# Side-chain replacements in a nanobody against a Ricinus communis HMA domain-containing protein

The target was an HMA domain-containing protein from Ricinus communis.

Target sequence: MDKVTLHIDGMACGGCAATVQKVLSGIEGVADAQVSHQTASAEITYDASKVQPATLASAVTQAGYPAK

Starting nanobody (both chains numbered sequentially): QVQLQESGGGLVQPGGSLRLSCAASGLIDSLKSIGWFRQAPGKEREFVAMIQLLIGRTDYADSVKGRFTISRDNGKNTVYLQMDSLKPEDTAVYYCAASTKILLGNYSPEKFDSWGQGTQVTVSS

The predicted pose of the binder on its target:
Amino acid sequence: MDKVTLHIDGMACGGCAATVQKVLSGIEGVADAQVSHQTASAEITYDASKVQPATLASAVTQAGYPAK
Amino acid sequence: QVQLQESGGGLVQPGGSLRLSCAASGLIDSLKSIGWFRQAPGKEREFVAMIQLLIGRTDYADSVKGRFTISRDNGKNTVYLQMDSLKPEDTAVYYCAASTKILLGNYSPEKFDSWGQGTQVTVSS
């Protein structure tokens, strides 16, 4: 399992962070996601054979929270 | 447990339109992806279209892009497949399928946890 930290814009509160965590945790290949609106970031544990960080960032961006 | 019920199949002439519906019931809060597959006689099930329920992303097989549109209602328990400009090669049994994962490519049948019974679509003059 690999780990990556994404920077995520537009999370104004804990509710936005919960939405982002739900998206990330639902993606095939993601084992864990810890999202913080205070640090505007997510720490993600994932299976590199199933998903790549760029794909994770794209999914969060499509949910309305620009990520990189 | 999720149950899926398709409707809207039938006989149509080439160039015609049909709208398929897939109604989901049961533990639907766990669903993340709903889509459509089809199977012609003697062929394997093939991917047609997909919508991710949480993020709203849609994907289509190349053979149906520009002709088919997947959508969902505001109640979030029914997914539709609008099929326009139908061709004889679209003739198949269409299956609704659902997954508890957000699928971001490689939409093979084994990635789907729940399946409907199928609805026949026949495009013939």

All structures and outcomes here were computed from models of the binding interface, and none was measured.

## 1. I55S

Ile55 sat in the binder's CDR2, with no assignable contacts because the starting design could not be placed reliably on the target. Relative to this parent, I55S was predicted to bind worse. The variant's placement was also uncertain, so the cost of a small polar side chain could not be traced to any contact.

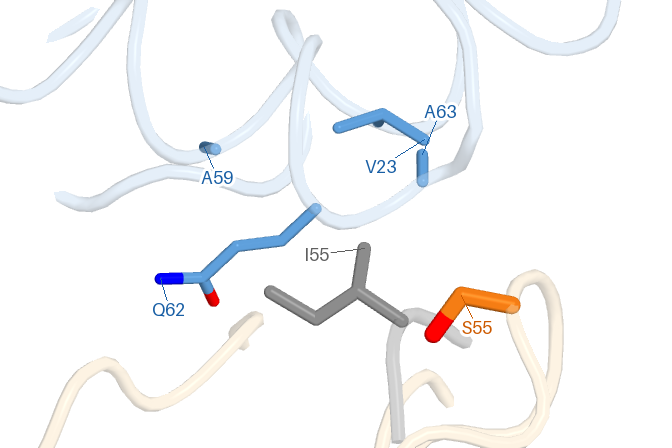
I55S beside target Val23, Ala59, Gln62 and Ala63, with the old side chain gray, the new one orange and target residues blue. Each close-up shows one of several predicted models, with close polar atoms joined by dashes; a bond that most other predictions lack is treated as absent in the text.

## 2. I55W + K101S + K111Y

This variant enlarged Ile55 and removed two CDR3 lysines, none with known partners. The replacements left the nanobody a weaker predicted binder. Its position remained unresolved, and the effects of added bulk and lost charge could not be separated.

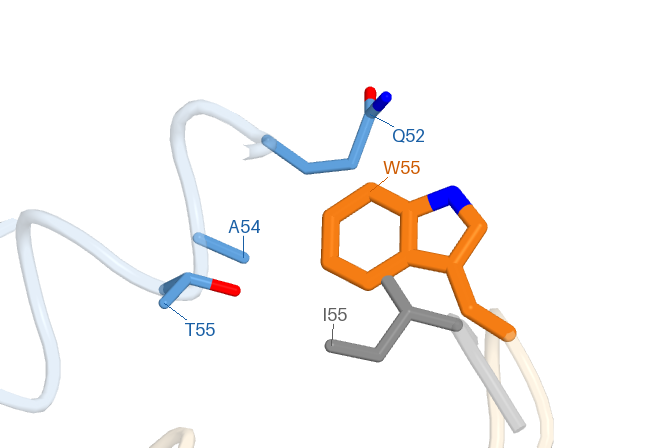
I55W near target Gln52, Ala54 and Thr55, with the old binder laid onto the new pose.

## 3. L54E + I55P + R57G

Three CDR2 residues, again without established contacts, became an acid, a rigid proline and a flexible glycine. The parent was expected to remain the better binder. No dependable binding geometry emerged to explain why.

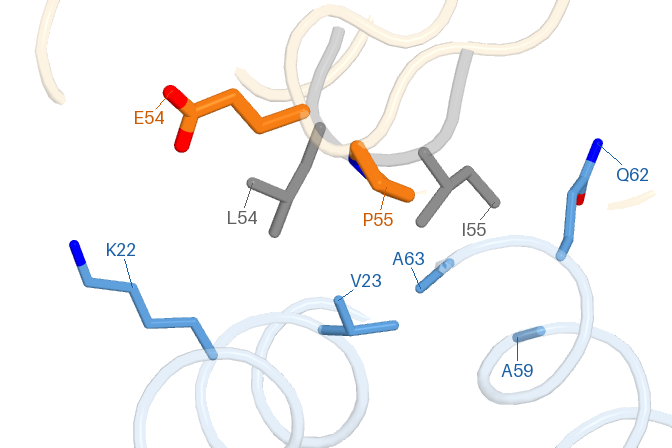
L54E and I55P with target Lys22, Val23, Ala59, Gln62 and Ala63.

## 4. L54A + I55L + L104Q

Still on the starting design, this variant shortened Leu54, moved the branch at position 55 and made CDR3's Leu104 polar. Against the target, that made for a worse predicted binder. Lost hydrophobic surface may have mattered, but the complex was too uncertain to tell.

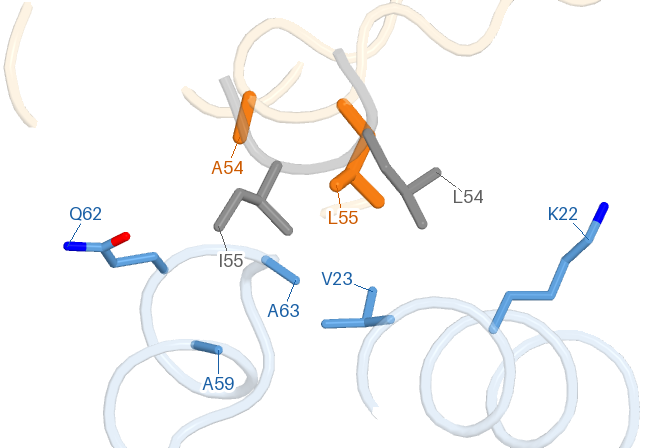
L54A and I55L with target Lys22, Val23, Ala59, Gln62 and Ala63.

## 5. F112M

Phe112 in CDR3, whose contacts were likewise unknown, became a slimmer, more flexible methionine. Benchmarked against the parent, the variant ranked far higher for predicted binding and became the new parent.

The nanobody now had a credible position on the target, yet Met112 made no consistent contact with it. The benefit was presumably indirect, perhaps through how CDR3 folded against the nanobody's body.

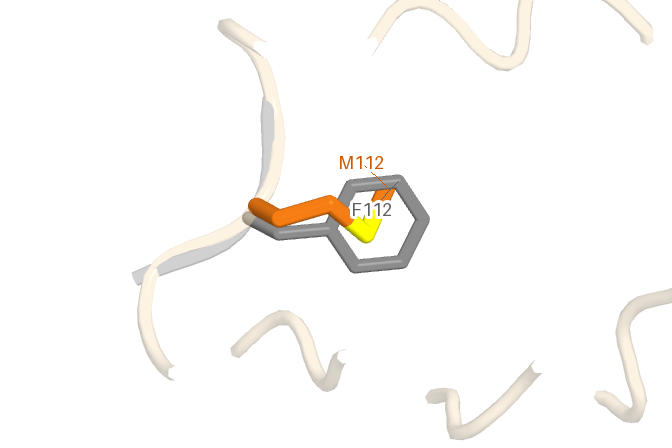
F112M, with no target residue close enough to draw.

## 6. L103I

Leu103 in CDR3 rested against target Glu28. Relative to the F112M parent, L103I was predicted to bind worse. Ile103 only grazed Glu28. Isoleucine branches nearer the backbone, which probably made it less able to lie along the glutamate despite having the same volume.

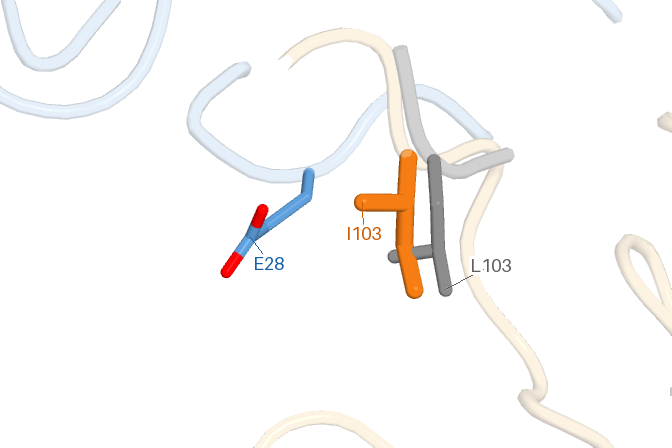
L103I beside target Glu28.

## 7. K111R

CDR3's Lys111 both lay against target Glu28 and formed a salt bridge with it. K111R left the nanobody a much weaker binder in the model. Arg111 kept the salt bridge but lost the close packing. Positive charge alone was apparently insufficient, and lysine's narrow chain may have fitted where arginine's broad, flat end did not.

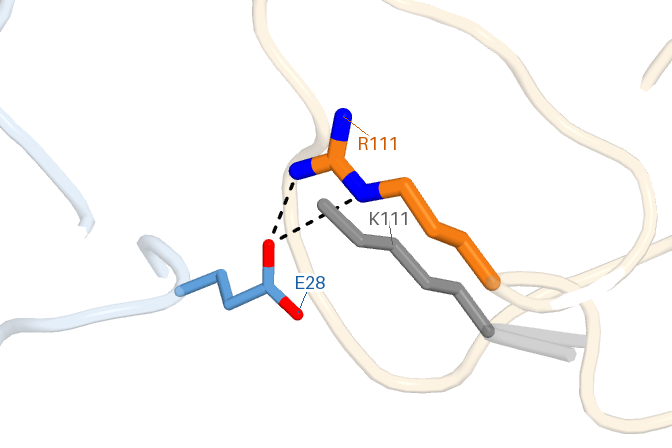
K111R beside target Glu28.

## 8. K101Y

Lys101 was another CDR3 residue leaning on target Glu28. With tyrosine there, the parent was expected to be by far the better binder. Tyr101 still touched Glu28, so the contacts did not explain the drop. Losing a positive charge near the acid was one possible cause, even without a salt bridge.

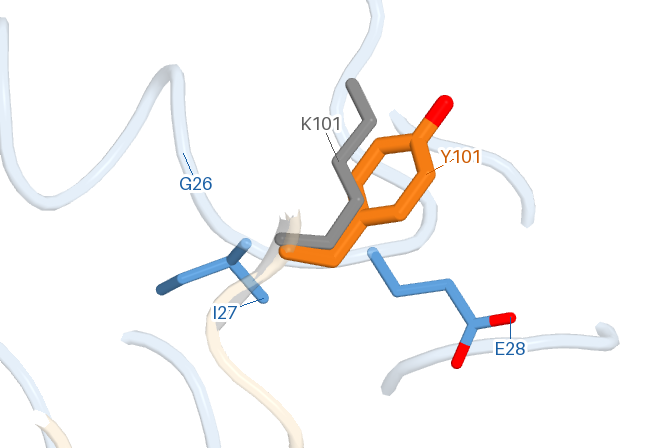
K101Y with target Gly26, Ile27 and Glu28.

## 9. Y107I

Tyr107 in CDR3 had no lasting contact with the target. Y107I made for a far better predicted binder and was carried forward alongside F112M.

Ile107 did not engage the target either, but the binder's Leu54 gained a hydrophobic contact with target Val23. This suggested that replacing the ring let the loops settle differently, helping at a distance.

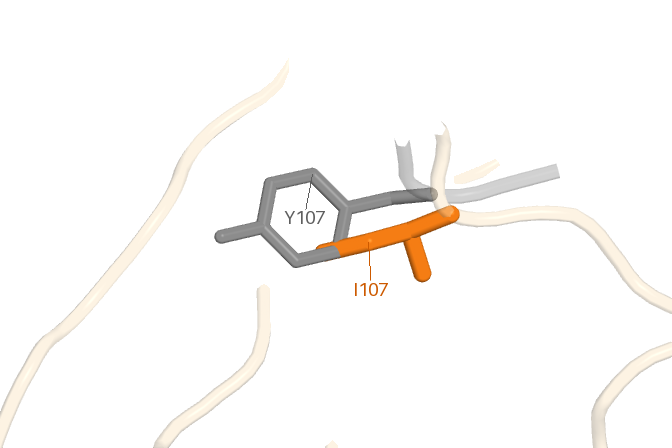
Y107I, with no target residue within drawing range.

## 10. I102N

Ile102 in CDR3 nestled against target Val23, Gly26 and Ile27, while its backbone hydrogen-bonded to the backbones of Gly26 and Glu28. Benchmarked against the F112M + Y107I parent, I102N ranked far lower for predicted binding.

The variant could no longer be placed with confidence. Asparagine is polar and lacks isoleucine's beta branch, which favors an extended backbone, so it may have undermined both the packing and the backbone pairing.

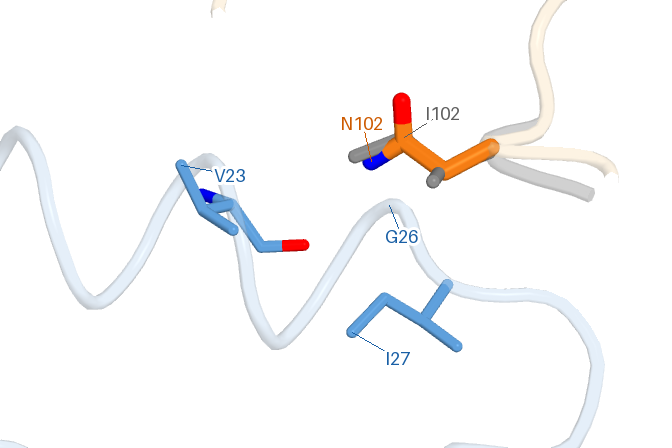
I102N with target Val23, Gly26 and Ile27, the variant laid onto the earlier design's pose.

## 11. S108T

Ser108 in CDR3 made no regular contact with the target. Relative to the parent, S108T was predicted to bind about the same and was not kept. Thr108 also stayed clear, so its extra methyl group apparently had little to gain or disturb.

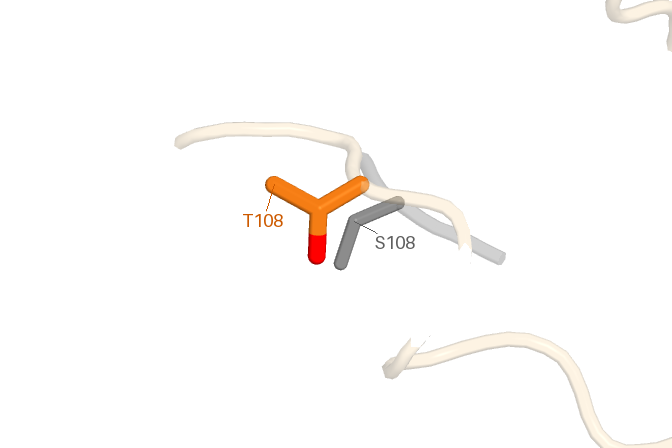
S108T, with no target residue near enough to show.

## 12. T100K

Thr100 in CDR3 just brushed target Gly26. T100K left the nanobody about as good a predicted binder, and the parent stayed. Lys100 made the same faint contact, suggesting a peripheral position with room for a long, charged side chain.

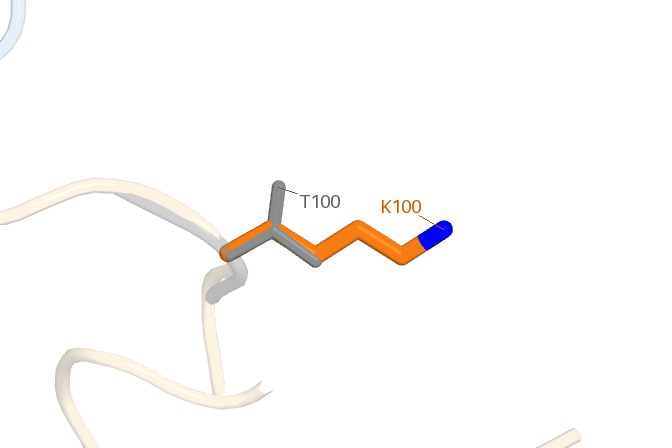
T100K, with no target residue close enough to draw.

## 13. I55F + K101S + I102H

In the parent, Ile55 sat against target Val23, Ala59 and Ala63, and Lys101 lightly touched Ser25, Gly26 and Glu28. Ile102 supplied its packing and backbone hydrogen bonds. After all three were replaced, the parent was expected to be much the better binder.

The variant had no trustworthy placement. Rings had replaced two compact interface residues and a charge had gone, but this variant could not apportion the blame.

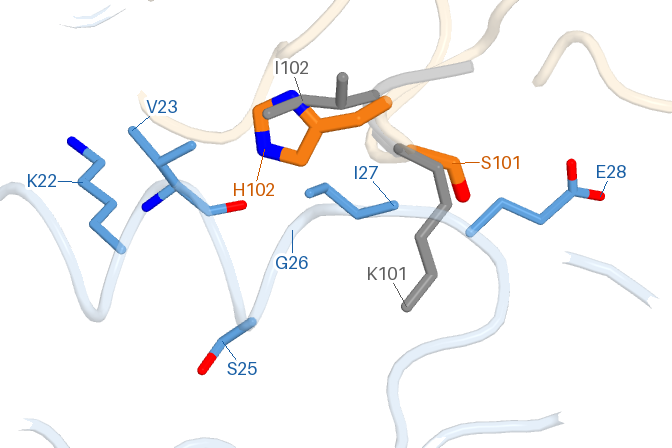
K101S and I102H with target Lys22, Val23 and Ser25 through Glu28, the variant laid onto the earlier design's pose.

## 14. L54M

The binder's Leu54 lay against target Lys22 and Val23. L54M made for an essentially unchanged binder in the prediction and was not adopted. Met54 kept both contacts, so this spot seemed to accept either of two similarly sized hydrophobic side chains.

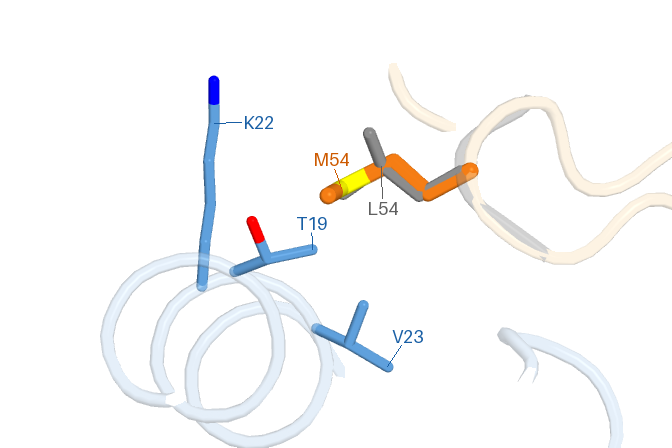
L54M with target Thr19, Lys22 and Val23.

## 15. I55F

Here only Ile55 changed, at its seat against target Val23, Ala59 and Ala63. Benchmarked against the parent, I55F ranked far lower for predicted binding.

Phe55 kept those partners and added Gln62, and the binder's Arg57 gained a hydrogen bond to Gln62. These gains did not explain the result. The ring may have been too bulky for this helical surface, touching more while fitting less well.

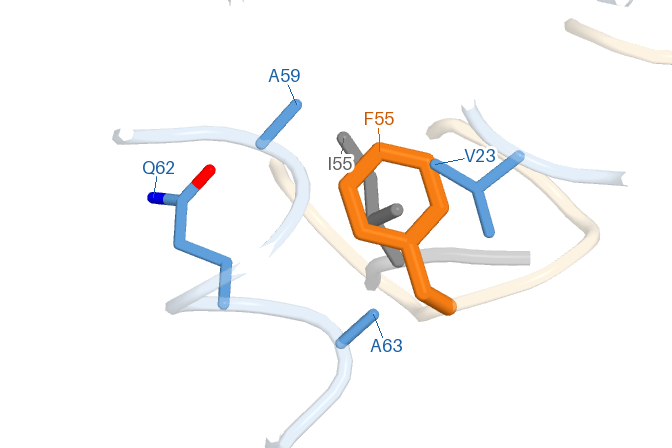
I55F with target Val23, Ala59, Gln62 and Ala63.

## 16. L103P

Leu103, against target Glu28, directly followed the binder's backbone-pairing Ile102. Relative to the parent, L103P was predicted to bind far worse, and its position on the target became uncertain. Proline shortens the side chain, removes the backbone NH and restricts the preceding residue, so it plausibly distorted this stretch.

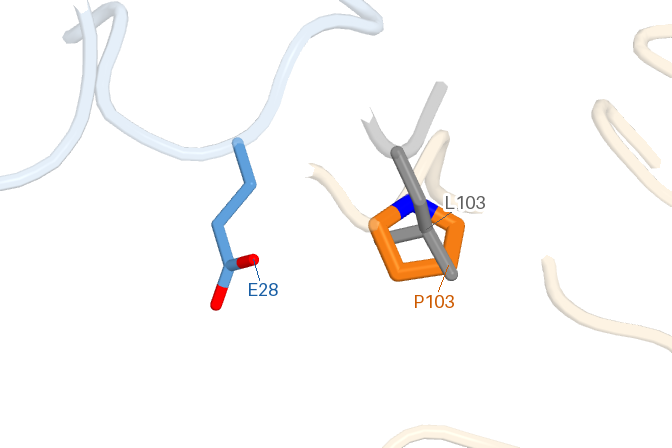
L103P beside target Glu28.

## 17. L104V

Leu104 in CDR3 contacted target Ile27 and Thr55. L104V left the nanobody a weaker predicted binder. Val104 retained both partners and added Val51, so no missing contact accounted for the decline. The shorter side chain may have filled the space less snugly.

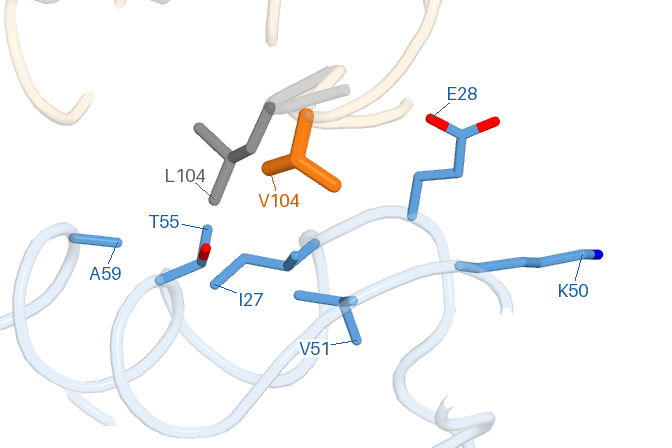
L104V with target Ile27, Glu28, Lys50, Val51, Thr55 and Ala59.

## 18. L54I + I102L + L104F

Leu54 touched target Lys22 and Val23, Ile102 held the stretch around Gly26, and Leu104 touched Ile27 and Thr55. With these three replacements, the parent was expected to remain far the better binder.

No reliable arrangement of the complex survived. Every replacement was hydrophobic, which suggested that shape mattered too, although none could be singled out.

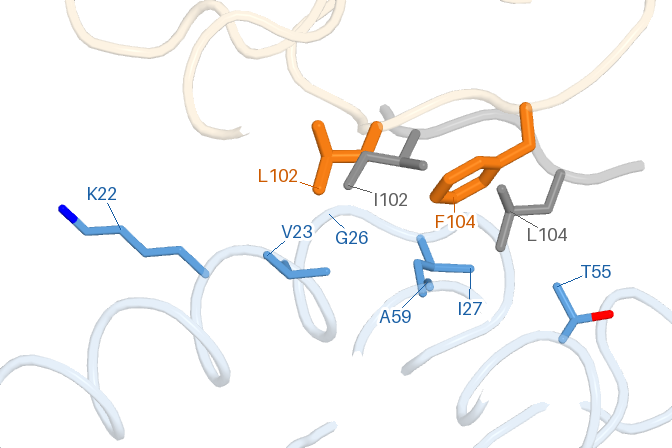
I102L and L104F with target Lys22, Val23, Gly26, Ile27, Thr55 and Ala59.

## 19. R57Q + T100K + I102T

The binder's Arg57 skimmed target Gln62, and Thr100 skimmed Gly26. Ile102 contacted Val23, Gly26 and Ile27 and paired with the target backbone. Together, the replacements made for a better predicted binder, and all three were kept.

Gln57 hydrogen-bonded to Gln62, while Lys100 still only brushed Gly26. Thr102 preserved both backbone hydrogen bonds and the Ile27 contact, but no longer packed against Val23 or Gly26. The binder's Ile55 also lost Val23 and Ala63.

Threonine is beta-branched like isoleucine, which may explain why it was tolerated when the Asn, His and Leu variants lost their placement. Only asparagine had been tested alone, however. T100K alone had been about neutral, which pointed toward the other two replacements or the combination without crediting any one.

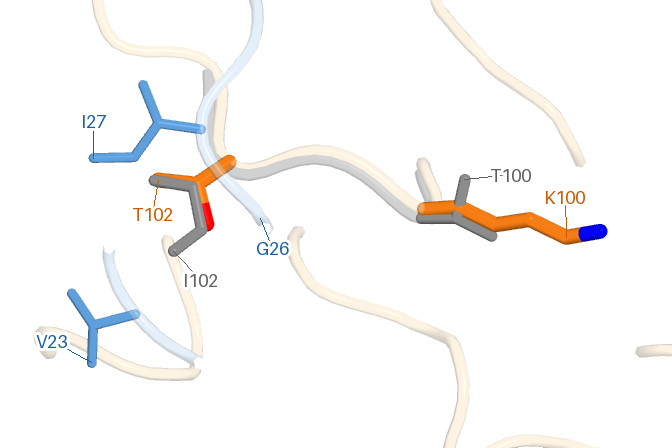
T100K and I102T with target Val23, Gly26 and Ile27.

## The best design and what the target favors

The best design carried R57Q + T100K + I102T + Y107I + F112M. It had a confidently modelled interface and was predicted to bind far better than the start.

Final sequence: QVQLQESGGGLVQPGGSLRLSCAASGLIDSLKSIGWFRQAPGKEREFVAMIQLLIGQTDYADSVKGRFTISRDNGKNTVYLQMDSLKPEDTAVYYCAASKKTLLGNISPEKMDSWGQGTQVTVSS

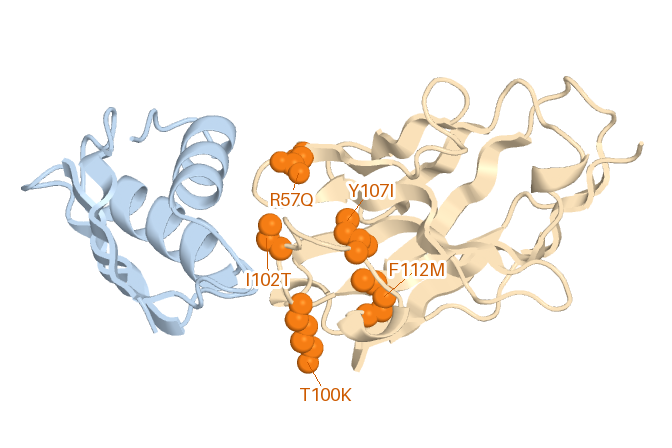
The whole final complex, with the target pale blue, the binder pale orange and side chains that differ from the start as orange spheres.

The predictions favored a CDR3 that paired its backbone at position 102 with target Gly26 and Glu28, using a beta-branched residue, Thr or Ile, against Ile27. Around target Glu28, they favored Lys101, Leu103 and the salt-bridging Lys111. Leu104 suited the patch formed by target Ile27 and Thr55.

On the target's helices, the models favored Leu or Met at binder position 54 against Lys22 and Val23, and a compact Ile55 against Ala59 and Gln62. Gln57 offered Gln62 a polar partner, though its separate value was untested. Away from direct contact, Ile107 and Met112 were strongly preferred to the original aromatics, while positions 100 and 108 tolerated the replacements tried.

The predictions argued against aromatic rings at binder positions 55 and 101, Asn at 102, Pro or Ile at 103, Val at 104 and Arg at 111. They favored preserving side-chain shape at the core contacts, since keeping a charge or touching more target residues did not ensure better modelled binding.